# A nanobody against a Rhodobacterales DUF1801 protein

The binder covers a largely helical surface of a DUF1801 domain-containing protein from Rhodobacterales, where helices from the two ends of the chain meet neighbouring loops. Small hydrophobic side chains lie among charged and polar ones. The binder is a 119-residue nanobody (VHH), and both chains are numbered sequentially, without an antibody numbering scheme. All structures and changes in binding described here are computed predictions, not measurements.

Target sequence: MRTLIKSVAQADPTIGSVREERAWGQPSFRTPHKGIGTAVRLGRSKSGIPHLYVHCQTTLIADFRAKWGDDFAYDGNRGLAVTDPNDPRIADFIHSVLSYRLR

Starting binder: QVQLVESGGGLVQAGGSLRLSCGASGTKFSFWFMGWYRQASGKQRELVASIFYGGFANYADSVKGRFTISRDNAKNTVYLQMNSLKPEDTAVYYCKALRFTNAGLTDYWGQGTQVTVSS

At the start, Trp32 of CDR1 lies across both helices. CDR2 places Phe52 and Phe56 against target His95 and Tyr53 near target Pro88, while Phe100 and Leu105 of CDR3 meet the N-terminal helix. Each variant is made from the parent sequence, meaning the best design up to that point. Mutated residues always belong to the binder.

## CDR1 and CDR2 around target Pro88

According to the structural model, Ser30 to Ile with Asn102 to Phe leaves binding essentially unaffected. Ile30 rests on target Pro88, which serine only grazes, while Phe102 gives up a faint contact with target Asn86. These small changes may cancel or simply matter little, and the starting binder remains the parent.

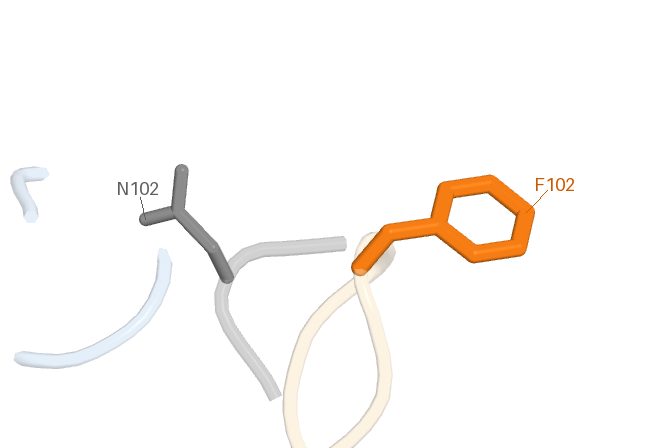
Asn102 to Phe, with the old binder laid onto the new pose, the old side chain gray and the new one orange; target residues, blue in other close-ups, are too distant to be drawn. Here and below, any dashes link polar atoms that lie close in one sampled model; the text follows the consensus of the predictions, so the two can differ.

Within the binder, changing Trp32 to Phe and Tyr53 to Leu increases predicted affinity. Phe32 keeps target Val8, Ala91, Asp92 and His95, losing only Ala11. Leu53 leaves target Trp68 but holds Pro88 and Arg89, and adds packing and a backbone hydrogen bond to Asp92. The smaller side chains may let the loops settle closer to the helix. Both mutations enter the parent sequence.

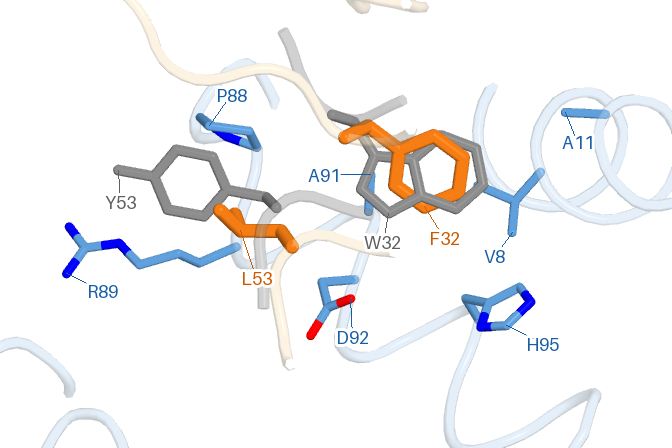
Trp32 to Phe and Tyr53 to Leu, with target Val8, Pro88, Arg89, Asp92 and His95.

## The face formed by the terminal helices

The variant with Leu53 to Asn and Phe100 to His is expected to bind far more weakly than the parent. In the parent, Leu53 covers target Pro88, Arg89 and Asp92, and Phe100 covers Leu4, Ser7, Val8 and Ala91. Polar replacements plausibly suit this packing poorly, but no reliable complex is modelled to show it.

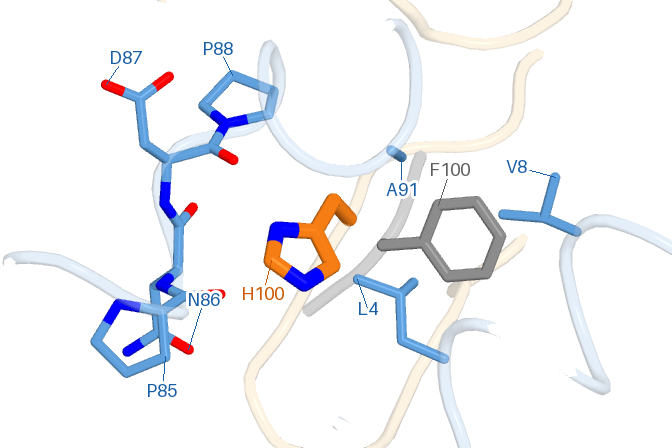
Phe100 to His, with target Leu4, Val8, Asn86, Pro88 and Ala91.

Here Phe52 to Leu, Phe56 to Leu and Leu98 to Lys are examined. Predicted binding is greatly diminished, and the binder cannot be placed with confidence. The parent's rings both meet target His95, with Phe52 also on Asp12 and Phe56 on Arg103, while Leu98 brushes target Ala11. Either the loss of aromatic surface or the new charge could be responsible.

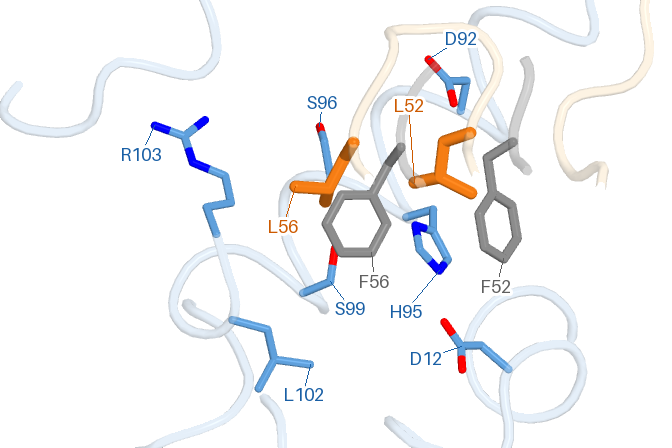
Phe52 to Leu and Phe56 to Leu, with target Asp12, His95 and Arg103.

With Ser30 to Arg, Phe32 to Tyr and Thr101 to Gln, the binder is predicted to hold the target much more loosely. Tyr32 has no lasting contact, whereas phenylalanine bridges the helices. Arg30 only skims target Trp68, and Gln101 skims Leu4 and Asn86. The binder shifts, and its Gly54 loses a backbone hydrogen bond to target Asp92. The added hydroxyl may fit poorly between the helices, though it is not tested alone.

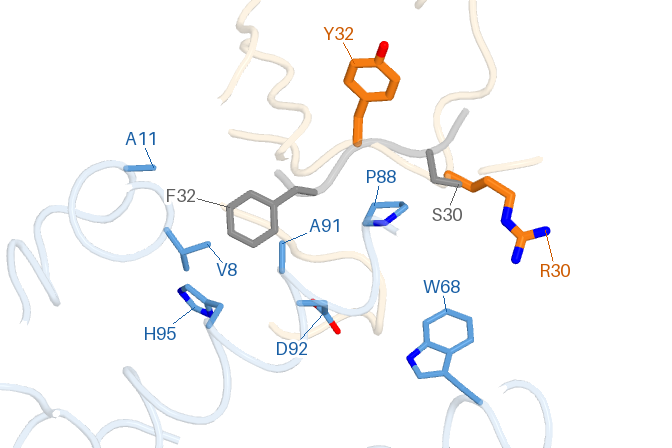
Phe32 to Tyr and Ser30 to Arg, with target Val8, Trp68, Pro88, Asp92 and His95.

In the model, Phe56 to Thr, Asn58 to Lys and Phe100 to Leu together decrease binding sharply. Thr56 lets go of target His95 and Arg103, Lys58 makes only glancing contacts, and Leu100 retains just target Val8. The binder moves, drawing its Phe32 off target Val8, Ala91 and Asp92. New packing by binder Phe31 and Phe33 apparently does not compensate.

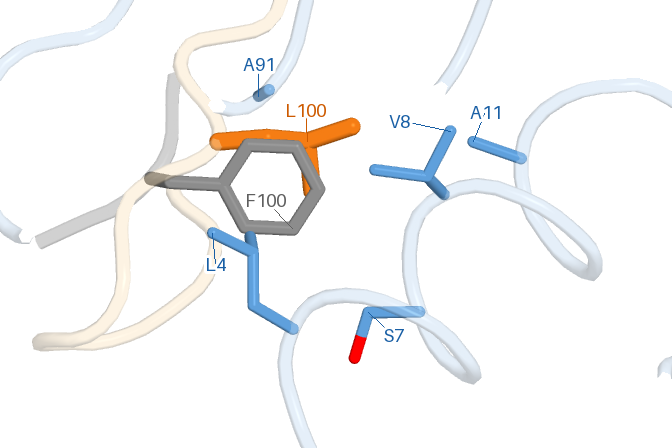
Phe100 to Leu, with target Leu4, Ser7, Val8, Ala11 and Ala91.

## CDR2 along target Asp92 and His95

Changing Gly54 to Pro and Leu98 to His greatly decreases computed affinity and leaves the binding geometry uncertain. The parent's Gly54 backbone hydrogen-bonds to target Lys67 and Asp92, and Leu98 lies at the edge of target Ala11. Proline lacks an amide hydrogen and restricts the backbone, so it could disrupt those bonds, although His98 may also contribute.

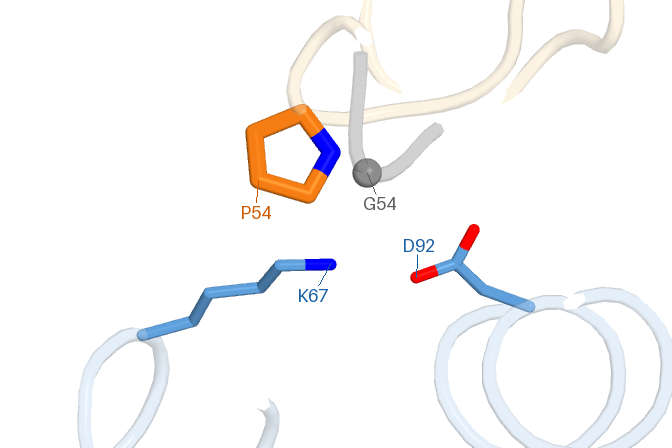
Gly54 to Pro, with target Lys67 and Asp92.

The variant carrying Phe56 to Leu and Leu98 to Phe is predicted to show much weaker binding than the parent. Leu56 keeps target His95 but loses Arg103, and Phe98 still only brushes target Ala11. As the binder shifts, its Phe32 again leaves target Val8, Ala91 and Asp92. That displacement may matter more than the modest local changes.

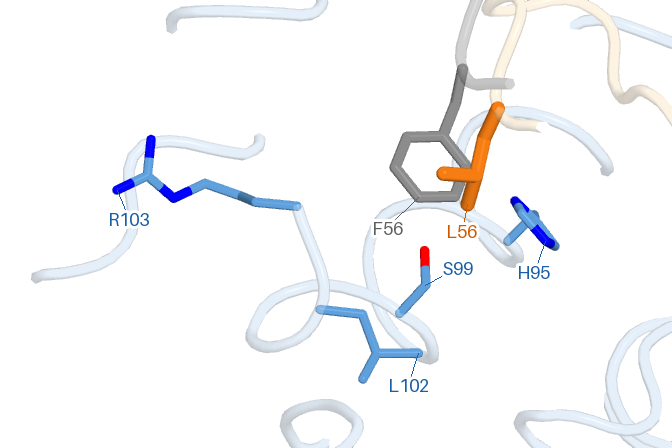
Phe56 to Leu, with target His95, Ser99, Leu102 and Arg103.

## The target loop from Asp84 to Pro88

Here the mutations are Phe29 to Arg, Phe100 to Val and Asn102 to Gly. Predicted binding is enhanced. Where Phe29 has no stable partner, Arg29 forms a salt bridge with target Asp84 and a hydrogen bond to the Asn86 backbone. Val100 keeps target Leu4 and trades Ser7, Val8 and Ala91 for Asn86 and Pro88. Gly102 uses its backbone to bond to target Asn86, which Asn102 also hydrogen-bonds in the parent.

Elsewhere, binder Ala103 gains a backbone-to-backbone hydrogen bond with target Leu4, and binder Leu105 packs against that same residue. Binder Asn58 bonds to target Asp12, while Gly54 loses its bond to target Lys67. Charge pairing and a less bulky CDR3 could both help, but their shares cannot be separated. All three mutations join the parent sequence.

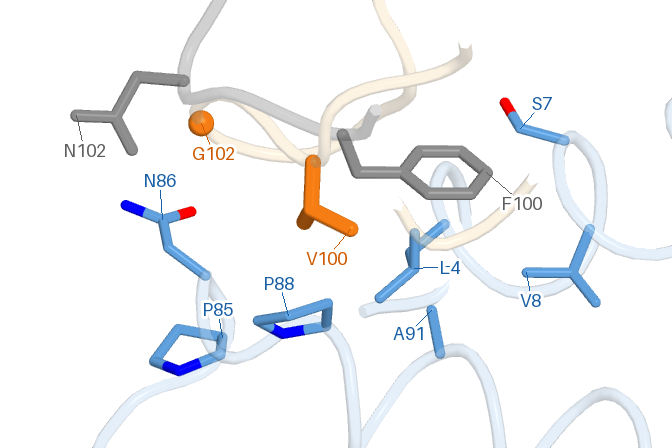
Phe100 to Val and Asn102 to Gly, with target Leu4, Val8, Asn86 and Pro88.

With Ser30 to Gly and Arg99 to Leu, the nanobody is modelled to bind much like the parent. Position 30 stays on the fringe of target Pro88, and neither side chain at 99 engages the target, which probably explains the indifference. Neither mutation is kept.

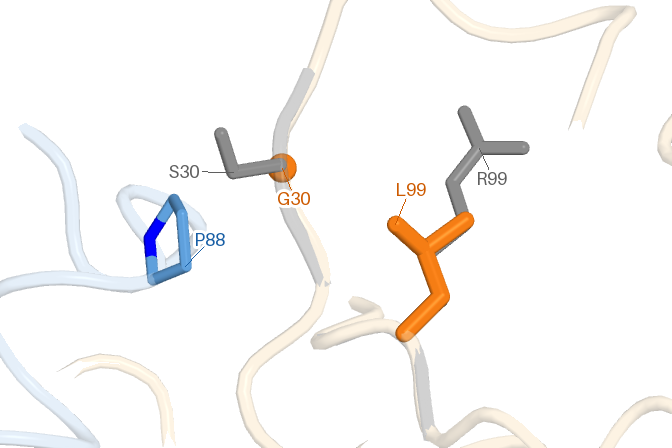
Ser30 to Gly and Arg99 to Leu, with target Pro88.

## Binder positions 32 and 52 between the helices

According to the model, Phe32 to Met, Phe52 to Trp and Leu53 to Ile leave binding about the same. Met32 touches target Pro88 and Ala91, giving up Val8, Asp92 and His95. Trp52 leaves target Asp12 and covers exactly those vacated residues, which suggests compensation by the larger ring. Ile53 keeps leucine's partners. The parent is retained.

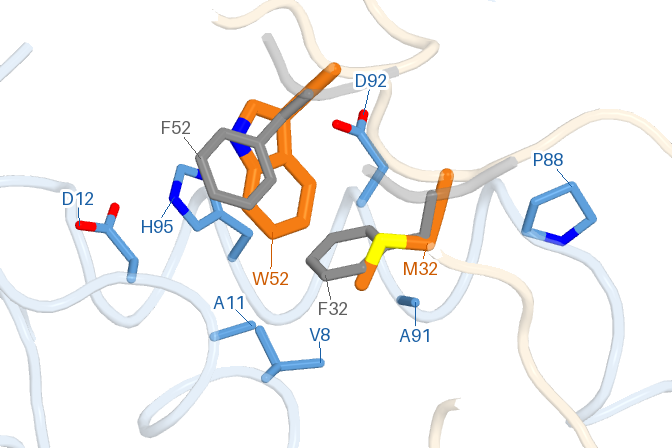
Phe32 to Met and Phe52 to Trp, with target Val8, Pro88, Ala91, Asp92 and His95.

Combining Phe31 to Leu, Phe32 to Gly and Phe52 to Tyr severely lowers predicted affinity, and no dependable arrangement of the complex emerges. Phe31 has no persistent target contact in the parent, but Phe32 spans the helices and Phe52 meets target Asp12 and His95. Removing the side chain at 32 is a likely cause, though not an isolated one.

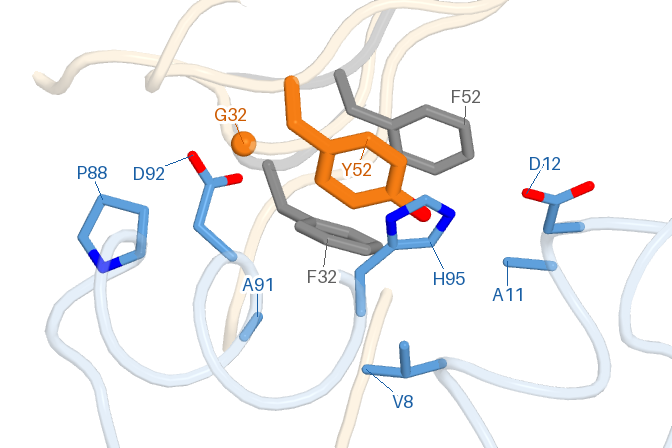
Phe52 to Tyr and Phe32 to Gly, with target Val8, Asp12, Ala91 and His95.

## The CDR2 turn and its charged surroundings

The variant with Phe33 to Ile, Leu53 to Arg and Gly54 to Asp is expected to bind far more weakly than the parent. Ile33 makes fuller contact with target Ala11, and Arg53 and Asp54 form salt bridges with target Asp92 and Arg103, respectively. However, position 53 leaves target Pro88 and Arg89, position 54 loses its backbone bond to Asp92, and binder Arg29 detaches from target Asp84 and Asn86. The new charge pairs seem a poor exchange for these contacts.

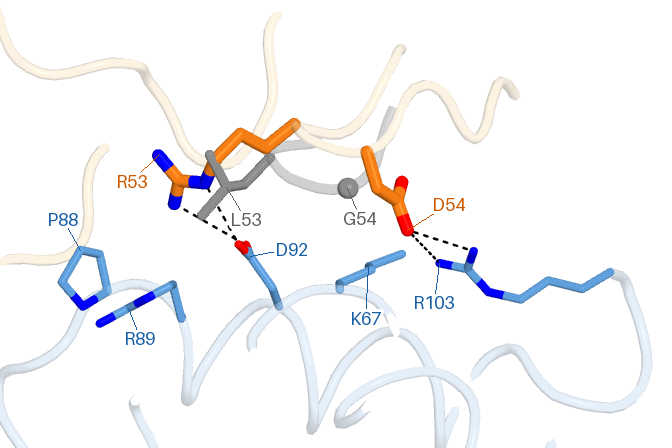
Leu53 to Arg and Gly54 to Asp, with target Pro88, Arg89, Asp92 and Arg103.

Here Ser30 to Thr is examined with Gly54 to Asp. Predicted binding is diminished. Thr30, like serine, hardly reaches target Pro88. Asp54 keeps the backbone bond to target Asp92 and gains a salt bridge with Arg103, but it also presses its negative charge close to that of Asp92. Repulsion, or the loss of glycine's flexibility, may outweigh the gain.

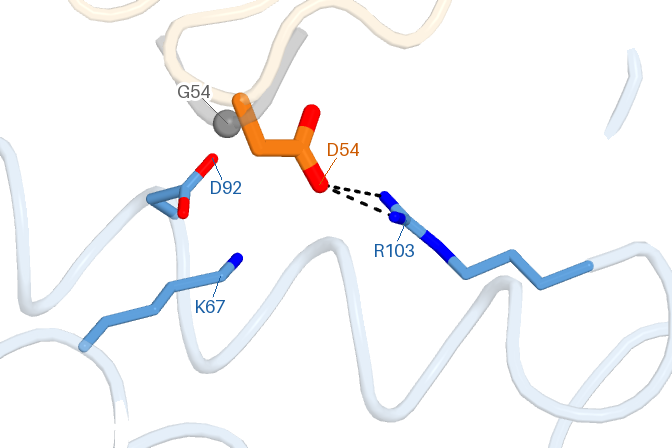
Gly54 to Asp, with target Lys67, Asp92 and Arg103.

With Phe52 to Asn and Gly54 to Leu, modelled binding is much looser. Asn52 leaves target Asp12, contacts Asp92 and His95, and hydrogen-bonds to Ser96. Leu54 keeps the backbone bond and reaches target Phe64, Lys67 and Trp68. Meanwhile, binder Arg29 loses target Asp84 and Asn86, and Leu53 loses target Pro88. The new CDR2 contacts appear to come at the expense of the hold on that loop.

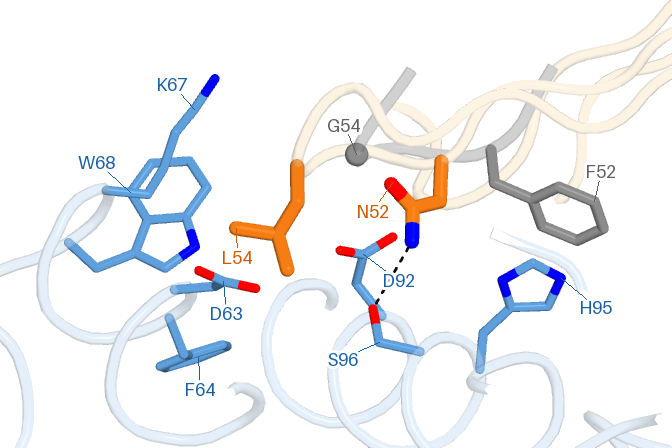
Phe52 to Asn and Gly54 to Leu, with target Phe64, Lys67, Trp68, Asp92 and Ser96.

## The rim of the site and adjoining positions

The model indicates that Phe56 to Thr with Ala103 to Trp leaves binding roughly unaffected. Thr56 keeps only a trace of contact with target His95, and Trp103 grazes target Thr3 in place of the backbone bond to Leu4. Binder Asn58 also loses its bond to target Asp12. The contacts do not explain why these losses are tolerated. The parent stays as it is.

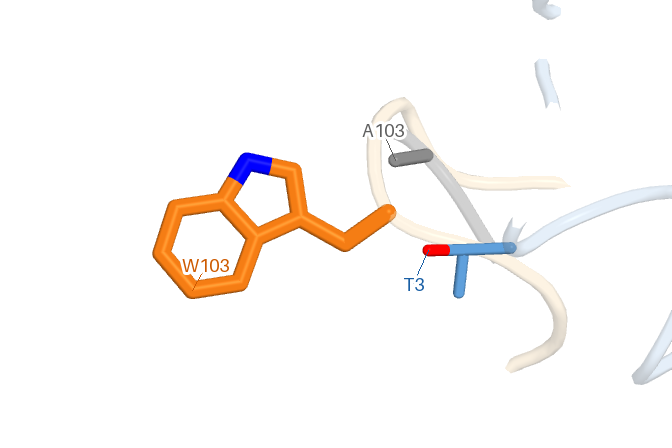
Ala103 to Trp, with target Thr3.

Introducing Ser30 to Ile, Leu53 to Arg and Gly104 to Leu greatly decreases computed affinity, with no trustworthy placement of the binder. In the parent, Ser30 is marginal, Leu53 lies on target Pro88, Arg89 and Asp92, and Gly104 skirts target Thr3, Leu4 and Ser7. Arginine may be unwelcome beside target Arg89, and leucine at 104 may crowd the N-terminal helix.

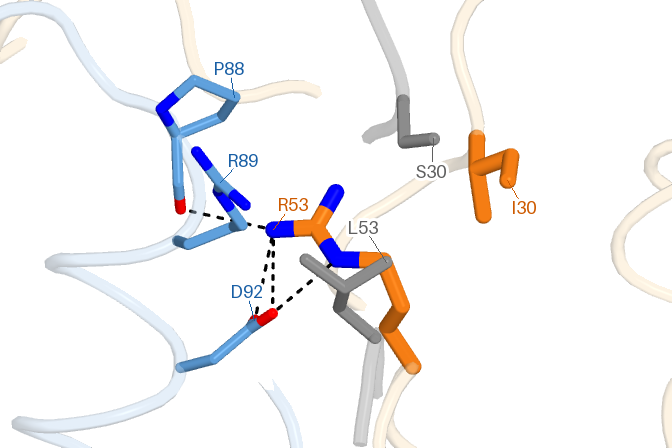
Leu53 to Arg and Ser30 to Ile, with target Pro88, Arg89 and Asp92.

The variant with Ser30 to Ile, Phe31 to Tyr and Phe32 to Met is predicted to bind far more weakly than the parent. Positions 30 and 31 remain peripheral. Met32 keeps target Val8 and Ala91 and adds Pro88, but loses Asp92 and His95, this time without a binder Trp52 that might compensate. Binder Arg29 also loses its salt bridge, and Val100 comes off target Pro88.

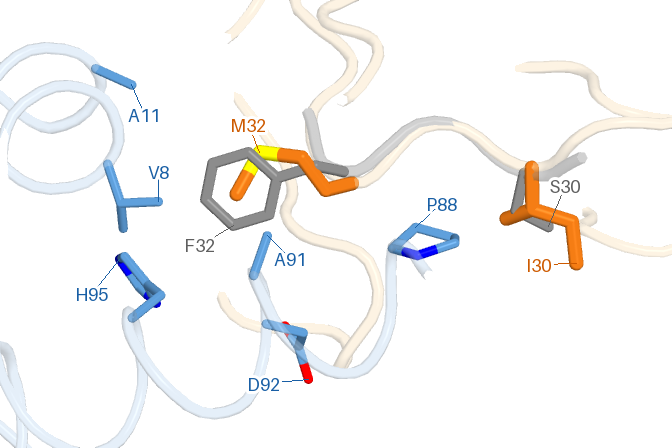
Phe32 to Met and Ser30 to Ile, with target Val8, Pro88, Ala91, Asp92 and His95.

## The interface as a whole

The best design carries Phe29 to Arg, Trp32 to Phe, Tyr53 to Leu, Phe100 to Val and Asn102 to Gly. Its predicted binding is far better than that of the starting binder, and its interface is modelled with confidence.

Final sequence: QVQLVESGGGLVQAGGSLRLSCGASGTKRSFFFMGWYRQASGKQRELVASIFLGGFANYADSVKGRFTISRDNAKNTVYLQMNSLKPEDTAVYYCKALRVTGAGLTDYWGQGTQVTVSS

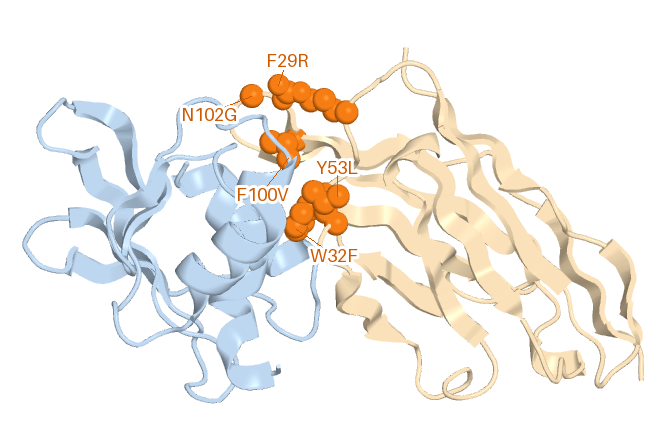
The whole final complex, with the target pale blue, the binder pale orange and side chains that differ from the start as orange spheres.

The predictions favor a hydrophobic centre on the binder: Phe32 across target Val8, Ala91, Asp92 and His95, an aromatic residue at 52 against His95, and a branched aliphatic residue at 53 on Pro88, Arg89 and Asp92. Glycine is preferred at 54, where the backbone bonds to target Asp92.

Around this centre, they favor Arg29 paired with target Asp84, in combination with a compact CDR3 whose Val100 and Gly102 meet target Asn86 and whose Val100 and Leu105 cover target Leu4. Binder positions 30 and 99 look permissive, and 56 and 103 tolerate at least one joint replacement.

The predictions argue against polar or charged residues at 53, against replacing Gly54, and against giving up Phe32's packing without a neighbour to fill in, although all of this evidence comes from combined mutations. New salt bridges or extra packing are best avoided when they draw the binder off the helices or away from the target's Asp84 to Pro88 loop.